# Editing a nanobody against an Asticcacaulis RNase regulator domain

The binder covers a mixed surface on this target: one face of a helix, the neighbouring strands and nearby loops. The target is a regulator of ribonuclease activity B domain-containing protein from an unclassified Asticcacaulis, and the binder is a 118-residue nanobody. All structures and binding effects here are computed, not measured, and may be mistaken.

Target sequence: MMKTIAVTAVLALACGLPAYAQDKAAPSASEALFADMKAHAPWDTSGDLLWTFYFVGPDKADLQAVASLLAAKGYTVVDIRLQDNADKAAPALLQLQVEKVEHLTPAKLDAREQELYTLAEGHGEVLYDGMDVGPAQ

Starting nanobody: QVQLQESGGGLVQAGGSLRLSCAASAAISIFRYVGWYRQAPGKERAAAAAARGPRRTYAADSVKGRFTISRDNAKNTVYLQMNSLKPEDTAVYYCAARPYYSPEPDYWGQGTQVTVSS

Modelled complex:
Amino acid sequence: MMKTIAVTAVLALACGLPAYAQDKAAPSASEALFADMKAHAPWDTSGDLLWTFYFVGPDKADLQAVASLLAAKGYTVVDIRLQDNADKAAPALLQLQVEKVEHLTPAKLDAREQELYTLAEGHGEVLYDGMDVGPAQ
Amino acid sequence: QVQLQESGGGLVQAGGSLRLSCAASAAISIFRYVGWYRQAPGKERAAAAAARGPRRTYAADSVKGRFTISRDNAKNTVYLQMNSLKPEDTAVYYCAARPYYSPEPDYWGQGTQVTVSS
């Protein structure tokens, strides 16, 4: 009967794909950022770049504590100011901006951001709010 | 150059729902923010809702609790779910985004019309 052969073929095909091998082939968020930046940024993306990191929270003293720890680790503290929020009806948060000129790879950026998430978790309602990257000069 | 394409606009009765889509030509993980702005006739363009980084979202007070922004990284798409729509929500809705490496200008879509009839 032709139906029996078709069912067997479908079952054999369904068992053959290792799903997690395909998932591991996809670039990470940091790998995607570096590839896109290399392709499209209007400045030289090799070597040292200016990395900017943001923290937000309602309490200036908590942000000042984070700033002091980062300054001791060689970051430049830029300022603490009200976060630019497109809708003033949302609760205003203070934003700490720090920066560092350095050469990062995708793996080093991931490790750095994990350190910054962990740092923020130790300081009240402070959240690590991501980063920007630009030319060192 | 990153391209943004909005879809999902249209005509809907007050109290109804729409979901807007913003499809990006790049991974949405490269954006420091991506959001929805709207411009009603005779008014300035104003932010409605935004996602900042991988974890944070904001919404304008006029739409808080009614509009929800979400991400689908696999489809490089950001959504705006709009519930309990009011005639005052009538506007052209624009998707805008800024990569982590480009301080300006933001990338903008062409806009999609949302019309809420009473």
């Amino acid at each position: 009967m032709m139906k029996t052969i078709a069912v067997t073929a479908v079952l054999a095909l369904a068992c053959g794909l290792p799903a997690y091998a395909q998932d591991k082939a996809a670039p990470s968020a940091s790998e995607a950022l570096f590839a896109d930046m290399k392709a499209h940024a209007p400045w030289d993306t090799s070597g040292d770049l200016l990395w900017t990191f943001y923290f937000v929270g309602p309490d200036k003293a908590d942000l000042q504590a984070v700033a002091s720890l980062l300054a001791a680790k060689g970051y430049t503290v830029v300022d603490i100011r009200l976060q630019d929020n497109a809708d003033k009806a949302a609760p205003a948060l203070l934003q700490l901006q720090v920066e560092k000129v350095e050469h990062l790879t995708p793996a080093k950026l991931d490790a750095r951001e994990q350190e910054l998430y962990t740092l923020a978790e130790g300081h009240g309602e402070v959240l690590y709010d991501g980063m920007d990257v630009g030319p060192a000069q | 150059q990153v391209q943004l394409q909005e879809s999902g606009g249209g005509l809907v009765q007050a109290g109804g729902s729409l979901r807007l889509s913003c499809a990006a030509s790049a991974a949405i993980s490269i954006f420091r923010y991506v959001g929805w702005y709207r411009q009603a006739p005779g008014k300035e363009r104003a932010a409605a809702a935004a996602a900042r980084g991988p974890r944070r979202t904001y919404a304008a007070d006029s739409v808080k609790g009614r509009f929800t922004i979400s991400r689908d990284n696999a489809k490089n798409t950001v959504y705006l779910q709009m519930n309990s729509l009011k005639p005052e929500d009538t506007a052209v809705y624009y998707c805008a985004a800024r990569p982590y490496y480009s301080p300006e200008p933001d990338y903008w879509g062409q806009g999609t019309q949302v019309t809420v009839s009473s």

Numbering runs sequentially along each chain, with no antibody scheme. Each candidate edits the incumbent, the best nanobody so far, and is compared with it.

## Arginine 32 to isoleucine, tyrosine 100 to tryptophan

In CDR1, Arg32 rests on target Tyr54 and forms a salt bridge with target Asp132. In CDR3, Tyr100 lies against target Leu33 and Met131, its backbone hydrogen-bonded to that of target Val133.

The pair is a large predicted loss for binding, with no reliable pose. Either the missing charge or the bulkier ring could be responsible.

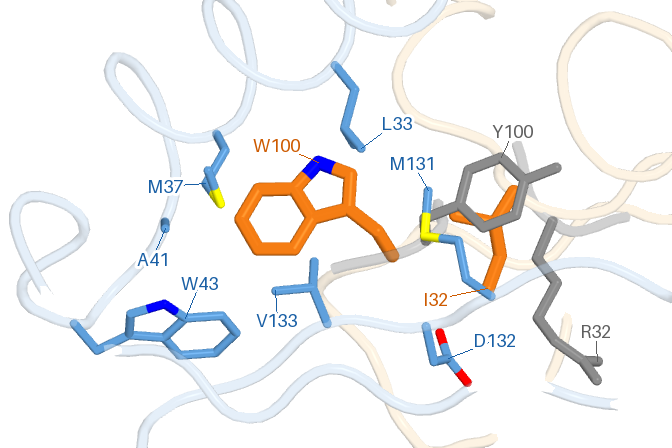
Arginine 32 to isoleucine and tyrosine 100 to tryptophan near target Leu33, Met131 and Asp132, with old side chains gray, new ones orange and target residues blue. In every panel, a dashed line is a polar contact in that particular model; the text goes by what most predictions agree on, which may be fewer bonds.

## Arginine 56 to asparagine, tyrosine 100 to isoleucine, proline 105 to phenylalanine

Arg56 in CDR2 touches target Leu127 and pairs with target Asp129. Tyr100 sits as above, and Pro105 in CDR3 has no lasting contact.

If these edits go ahead, the incumbent is predicted to be outperformed, so all three carry forward. Asn56 hydrogen-bonds to target Gln83, and Phe105 makes no regular contact. Ile100 retains the old contacts and adds packing on target Val133, while binder Tyr101 gains a backbone hydrogen bond to target Trp43. A compact branched side chain may suit this hydrophobic patch, though no edit is isolated.

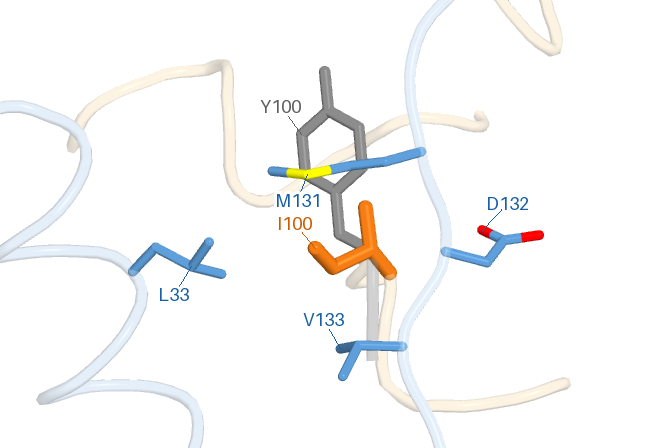
Tyrosine 100 to isoleucine beside target Leu33, Met131 and Val133.

## Tyrosine 101 to leucine

Tyr101 in CDR3 lies against target Asp36, Met37, His40, Ala41 and Trp43, hydrogen-bonding to Asp36 and, through backbone, to Trp43.

On this prediction, leucine would make binding weaker. Leu101 reaches only target Asp36, Met37 and Trp43 and makes neither hydrogen bond. The pose moves and picks up salt bridges elsewhere, which apparently cannot replace the broad ring and its hydroxyl.

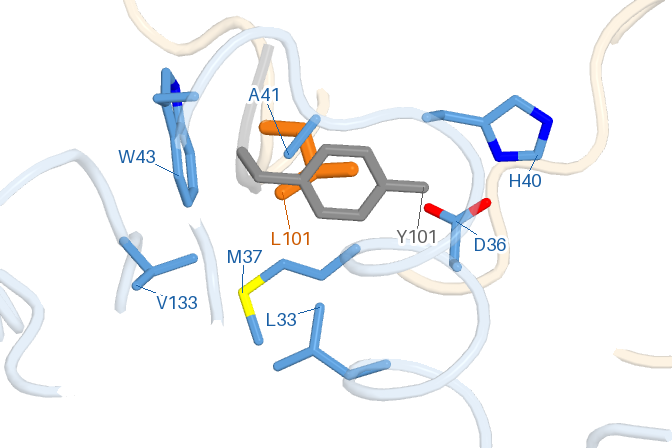
Tyrosine 101 to leucine among target Asp36, Met37, His40 and Trp43.

## Arginine 32 to lysine

Arg32 now lies against target Tyr54 and Met131, and engages target Asp129 through a salt bridge and a hydrogen bond to its backbone.

Set against the incumbent, the lysine variant has inferior predicted binding. In a shifted pose, Lys32 pairs with target Asp132 instead, and binder Tyr101 loses its bond to target Trp43. Charge alone seems insufficient: arginine's flat guanidinium can pack and donate hydrogen bonds in several directions.

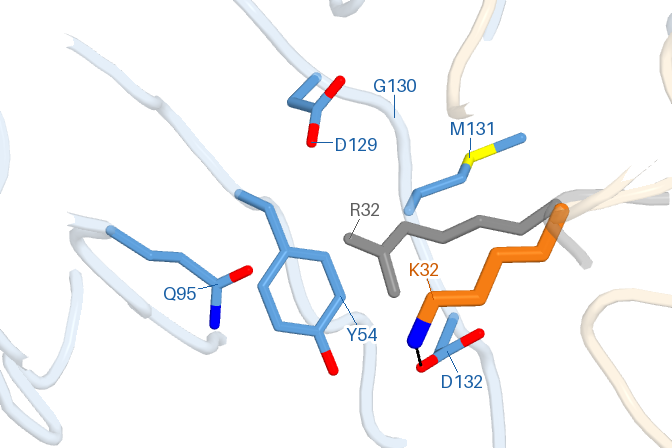
Arginine 32 to lysine near target Tyr54, Asp129 and Asp132.

## Isoleucine 30 to leucine, asparagine 56 to arginine, isoleucine 100 to tyrosine

Ile30 in CDR1 touches target Leu33 and Asp36. Asn56 bonds to target Gln83, and Ile100 covers target Leu33, Met131 and Val133.

Together these are a large computed loss for binding, leaving no dependable pose. Two edits restore starting residues that previously supported a pose, which casts suspicion on Leu30 without proving it responsible.

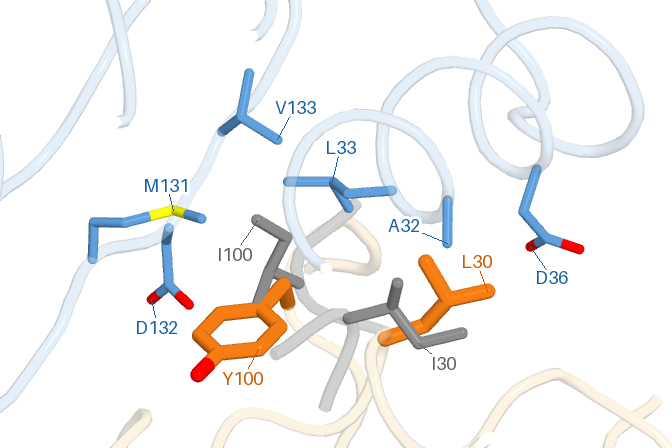
Isoleucine 30 to leucine and isoleucine 100 to tyrosine near target Leu33, Asp36 and Met131.

## Arginine 55 to serine

Arg55 in CDR2 only grazes target Leu127.

With serine there, the incumbent is expected to be roughly matched as a binder, and it stays. The pose adjusts and Ser55 settles against target Leu127, suggesting that the long charged side chain contributes little.

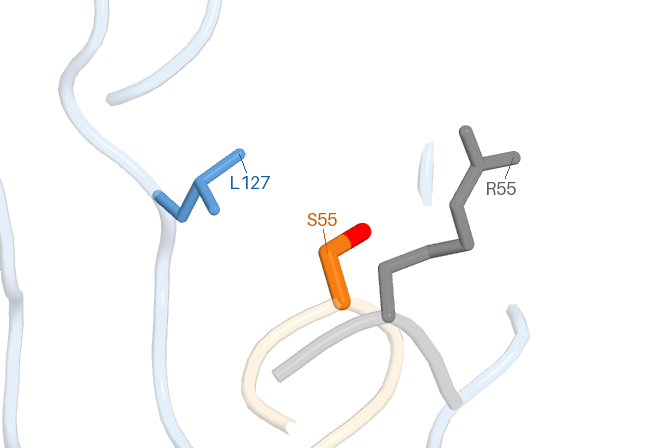
Arginine 55 to serine beside target Leu127, with the old binder laid onto the new pose.

## Serine 29 to phenylalanine

Ser29 in CDR1 touches target Ala29 on the helix.

On this prediction, phenylalanine would make binding about the same, so serine remains. Phe29 also reaches target Met131 as the pose shifts. There appears to be room for a ring, but little reward.

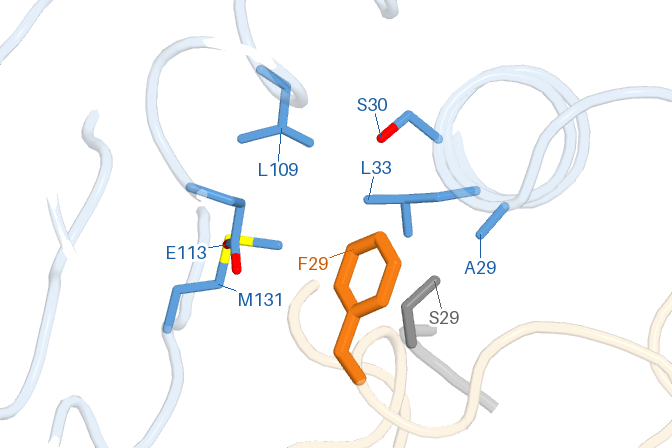
Serine 29 to phenylalanine near target Ala29 and Met131.

## Arginine 32 to glutamate

Arg32 bridges to target Asp129 and rests on target Tyr54 and Met131.

The glutamate variant's modelled binding is far inferior to the incumbent's, and no trustworthy pose emerges. A carboxylate would probably be repelled by target Asp129 and Asp132.

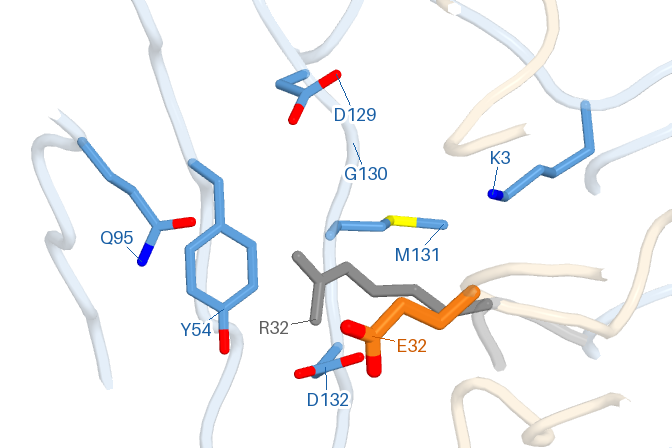
Arginine 32 to glutamate near target Tyr54, Asp129 and Asp132.

## Tyrosine 101 to aspartate

Tyr101 spans the target from Asp36 to Trp43, hydrogen-bonding to both.

Aspartate is a large predicted loss for binding, and the complex cannot be placed with confidence. The edit likely sacrifices the ring's packing while bringing negative charge close to target Asp36.

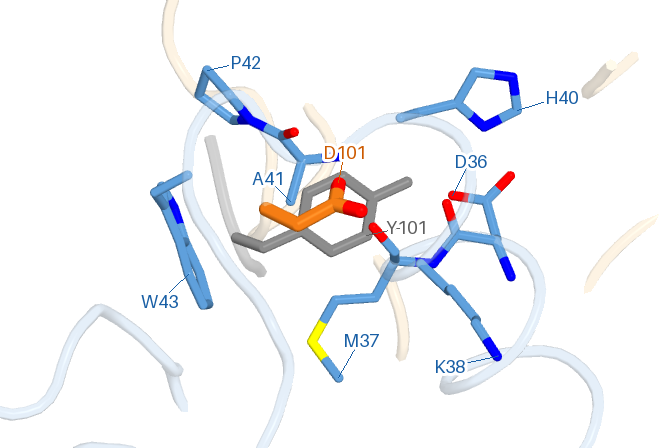
Tyrosine 101 to aspartate near target Asp36, Met37 and Trp43, laid onto the earlier pose.

## Serine 29 to glycine, asparagine 56 to tyrosine, isoleucine 100 to tyrosine

Ser29 touches target Ala29, Asn56 bonds to target Gln83, and Ile100 occupies the patch around target Met131.

If these go ahead, the incumbent is predicted to be much the better binder. With no reliable pose, contacts cannot explain why. Tyr100 again appears in a losing combination, but never on its own.

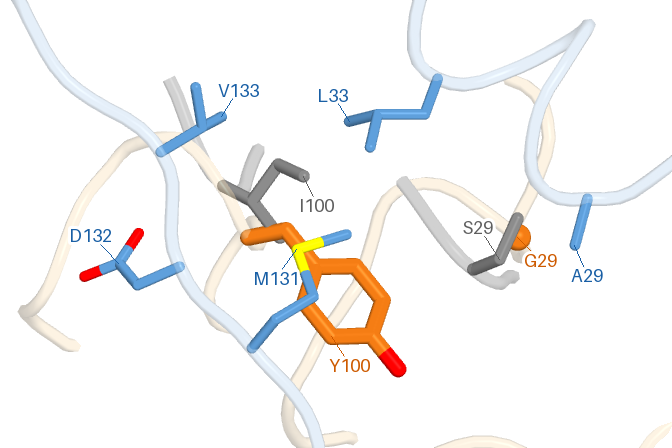
Serine 29 to glycine and isoleucine 100 to tyrosine near target Ala29, Leu33 and Met131.

## Proline 54 to isoleucine, arginine 55 to glutamate

Pro54 in CDR2 sits against target Asp129, while Arg55 brushes target Leu127.

On this prediction, the pair would make binding weaker, and the pose is uncertain. Removing proline may loosen the loop, or glutamate may sit poorly near target Asp129.

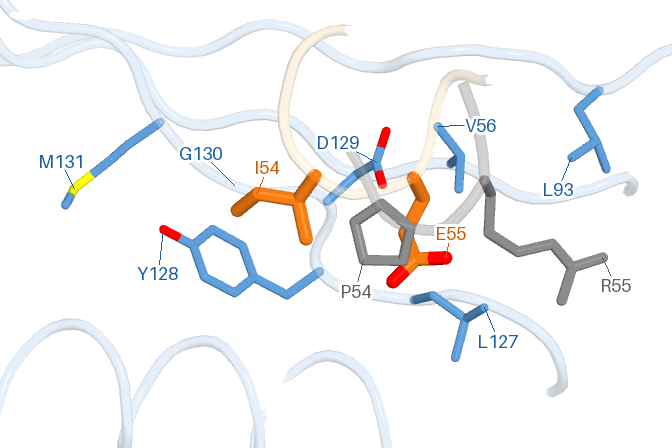
Proline 54 to isoleucine and arginine 55 to glutamate near target Leu127 and Asp129, laid onto the earlier pose.

## Isoleucine 100 to aspartate

Ile100 covers target Leu33, Met131 and Val133, pairing backbones with Val133.

Against the incumbent, the aspartate variant's computed binding is far inferior, with no credible pose. Burying a charge among hydrophobic side chains is probably costly, especially beside target Asp132.

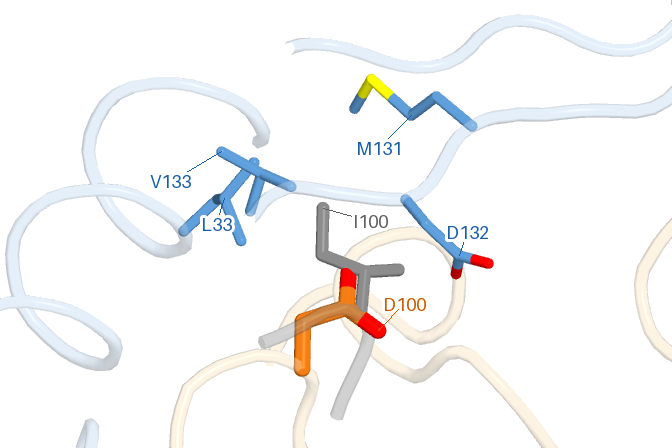
Isoleucine 100 to aspartate near target Leu33, Met131 and Asp132, laid onto the earlier pose.

## Proline 54 to lysine, arginine 55 to glycine, isoleucine 100 to leucine

Pro54 contacts target Asp129, Arg55 skims target Leu127, and Ile100 fills the hydrophobic patch.

The trio is a predicted loss for binding. In a shifted pose, Lys54 pairs with target Glu113 and touches target Gly130, while Gly55 makes no steady contact. Leu100 keeps the backbone bond but trades packing on target Val133 for Asp132. Binder Arg32 loses its bridge to target Asp129, which may offset the new one.

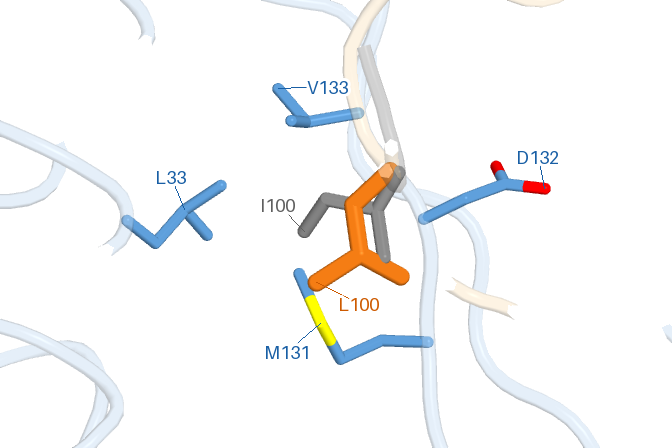
Isoleucine 100 to leucine beside target Leu33, Met131, Asp132 and Val133.

## Arginine 55 to glycine, proline 103 to arginine

Arg55 has only its faint contact with target Leu127, and Pro103 in CDR3 has no consistent partner.

If both go ahead, the incumbent is expected to be outperformed, and both are kept. Neither new residue holds a contact, but the pose shifts and binder Arg52 gains a salt bridge to target Asp129. The effect is presumably indirect, perhaps through loop shape or overall charge placement.

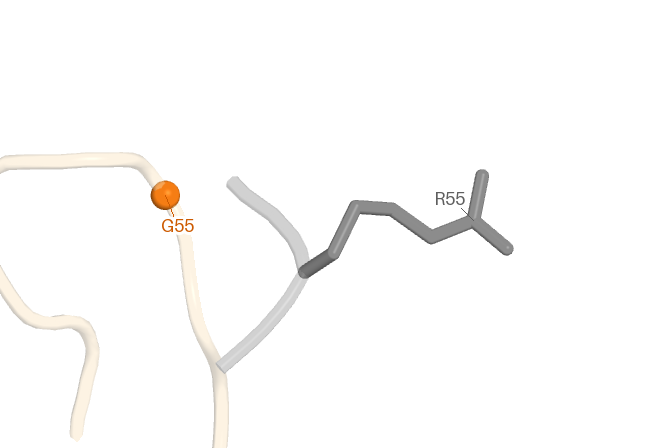
Arginine 55 to glycine, with the old binder laid onto the new pose and no target residue close enough to draw.

## Tyrosine 101 to arginine

Tyr101 touches target Leu33, Asp36, Met37, His40, Ala41 and Trp43, with both hydrogen bonds intact.

On this prediction, arginine would make binding much weaker, and no convincing pose remains. Although arginine could in principle pair with target Asp36, the site seems to need tyrosine's rigid, broad shape.

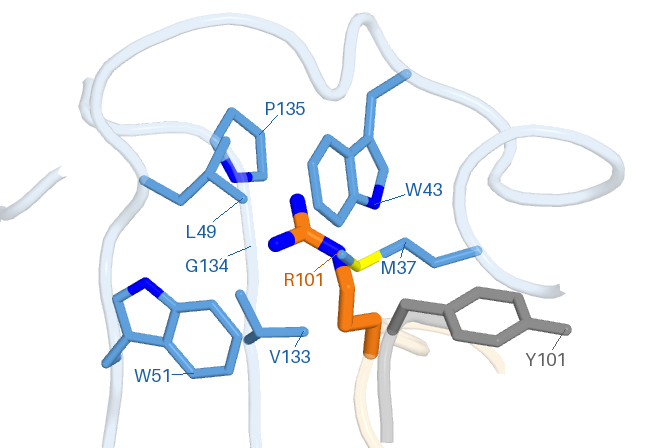
Tyrosine 101 to arginine near target Met37, Trp43 and Val133, laid onto the earlier pose.

## Arginine 52 to asparagine

Arg52 in CDR2 forms salt bridges with target Asp87 and Asp129.

Set against the incumbent, the asparagine variant has far superior predicted binding and takes over. Asn52 nestles against target Asp129, hydrogen-bonding to both its side chain and backbone. As the pose shifts, binder Ser29 bonds to the backbone of target Ala29, and Ile100 reaches target Asp132. Binder Arg98 loses its bridge to that aspartate, and Tyr101 its packing on target Trp43. The short amide plausibly lets CDR2 seat more closely, outweighing the lost ion pairs.

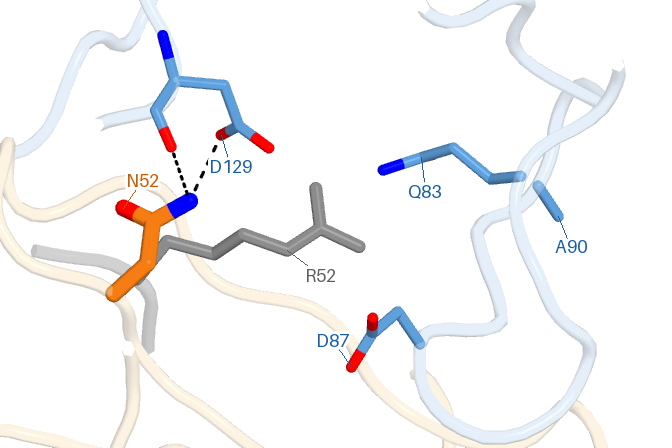
Arginine 52 to asparagine near target Asp87 and Asp129.

## Serine 29 to histidine, proline 54 to glutamine, glycine 55 to arginine

Ser29 touches and hydrogen-bonds to target Ala29. Pro54 lies along target Tyr128, Asp129 and Gly130, and Gly55 has no regular contact.

This combination is a large predicted loss for binding. In the altered pose, His29 touches target Ala29 without the bond, Gln54 scarcely reaches target Asp129, and Arg55 finds no partner. Binder Tyr101 regains packing on target Trp43. Losing proline's close fit is a plausible cause, though the edits cannot be separated.

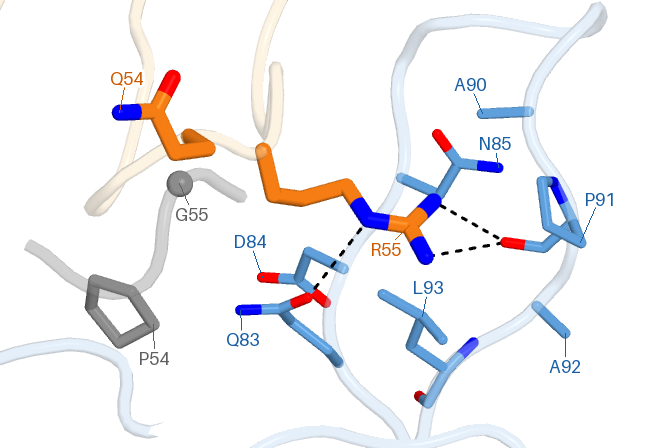
Proline 54 to glutamine and glycine 55 to arginine near target Gln83, Asp84 and Leu93, with the old binder laid onto the new pose.

## What this target wants from a binder

The best design carries Asn52, Gly55, Asn56, Ile100, Arg103 and Phe105. It is predicted to bind far better than the start, with a confidently modelled interface.

Its sequence: QVQLQESGGGLVQAGGSLRLSCAASAAISIFRYVGWYRQAPGKERAAAAAANGPGNTYAADSVKGRFTISRDNAKNTVYLQMNSLKPEDTAVYYCAARPIYSREFDYWGQGTQVTVSS

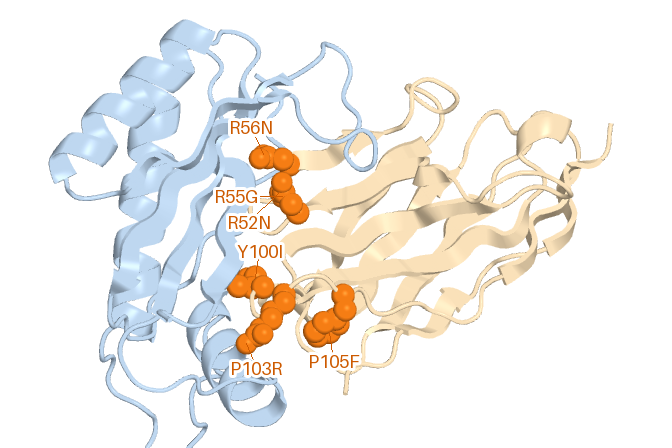
The final complex, with the target pale blue, the binder pale orange and side chains that differ from the start as orange spheres.

At the target's helix, the predictions favor tyrosine at binder position 101, where it packs broadly and hydrogen-bonds to target Asp36. Binder Ile30 and Ser29 extend that contact. Position 100 appears to suit a branched hydrophobic residue that covers target Leu33 and Met131 while its backbone pairs with target Val133.

Along the strand, the predictions favor neutral hydrogen-bond donors around target Asp129, which binder Asn52, Asn56 and Tyr58 all engage. Arginine remains preferred at binder position 32, resting on target Tyr54 and bonding to the backbone of target Asp129. Binder Pro54 looks worth keeping, although it is only ever replaced alongside other edits, and position 55 can be small.

The predictions argue against acidic residues at binder positions 32, 100 and 101, and against swapping Arg32 for lysine or Tyr101 for leucine or arginine. They also caution against chasing salt bridges: several candidates gain one and still fall behind in modelled binding.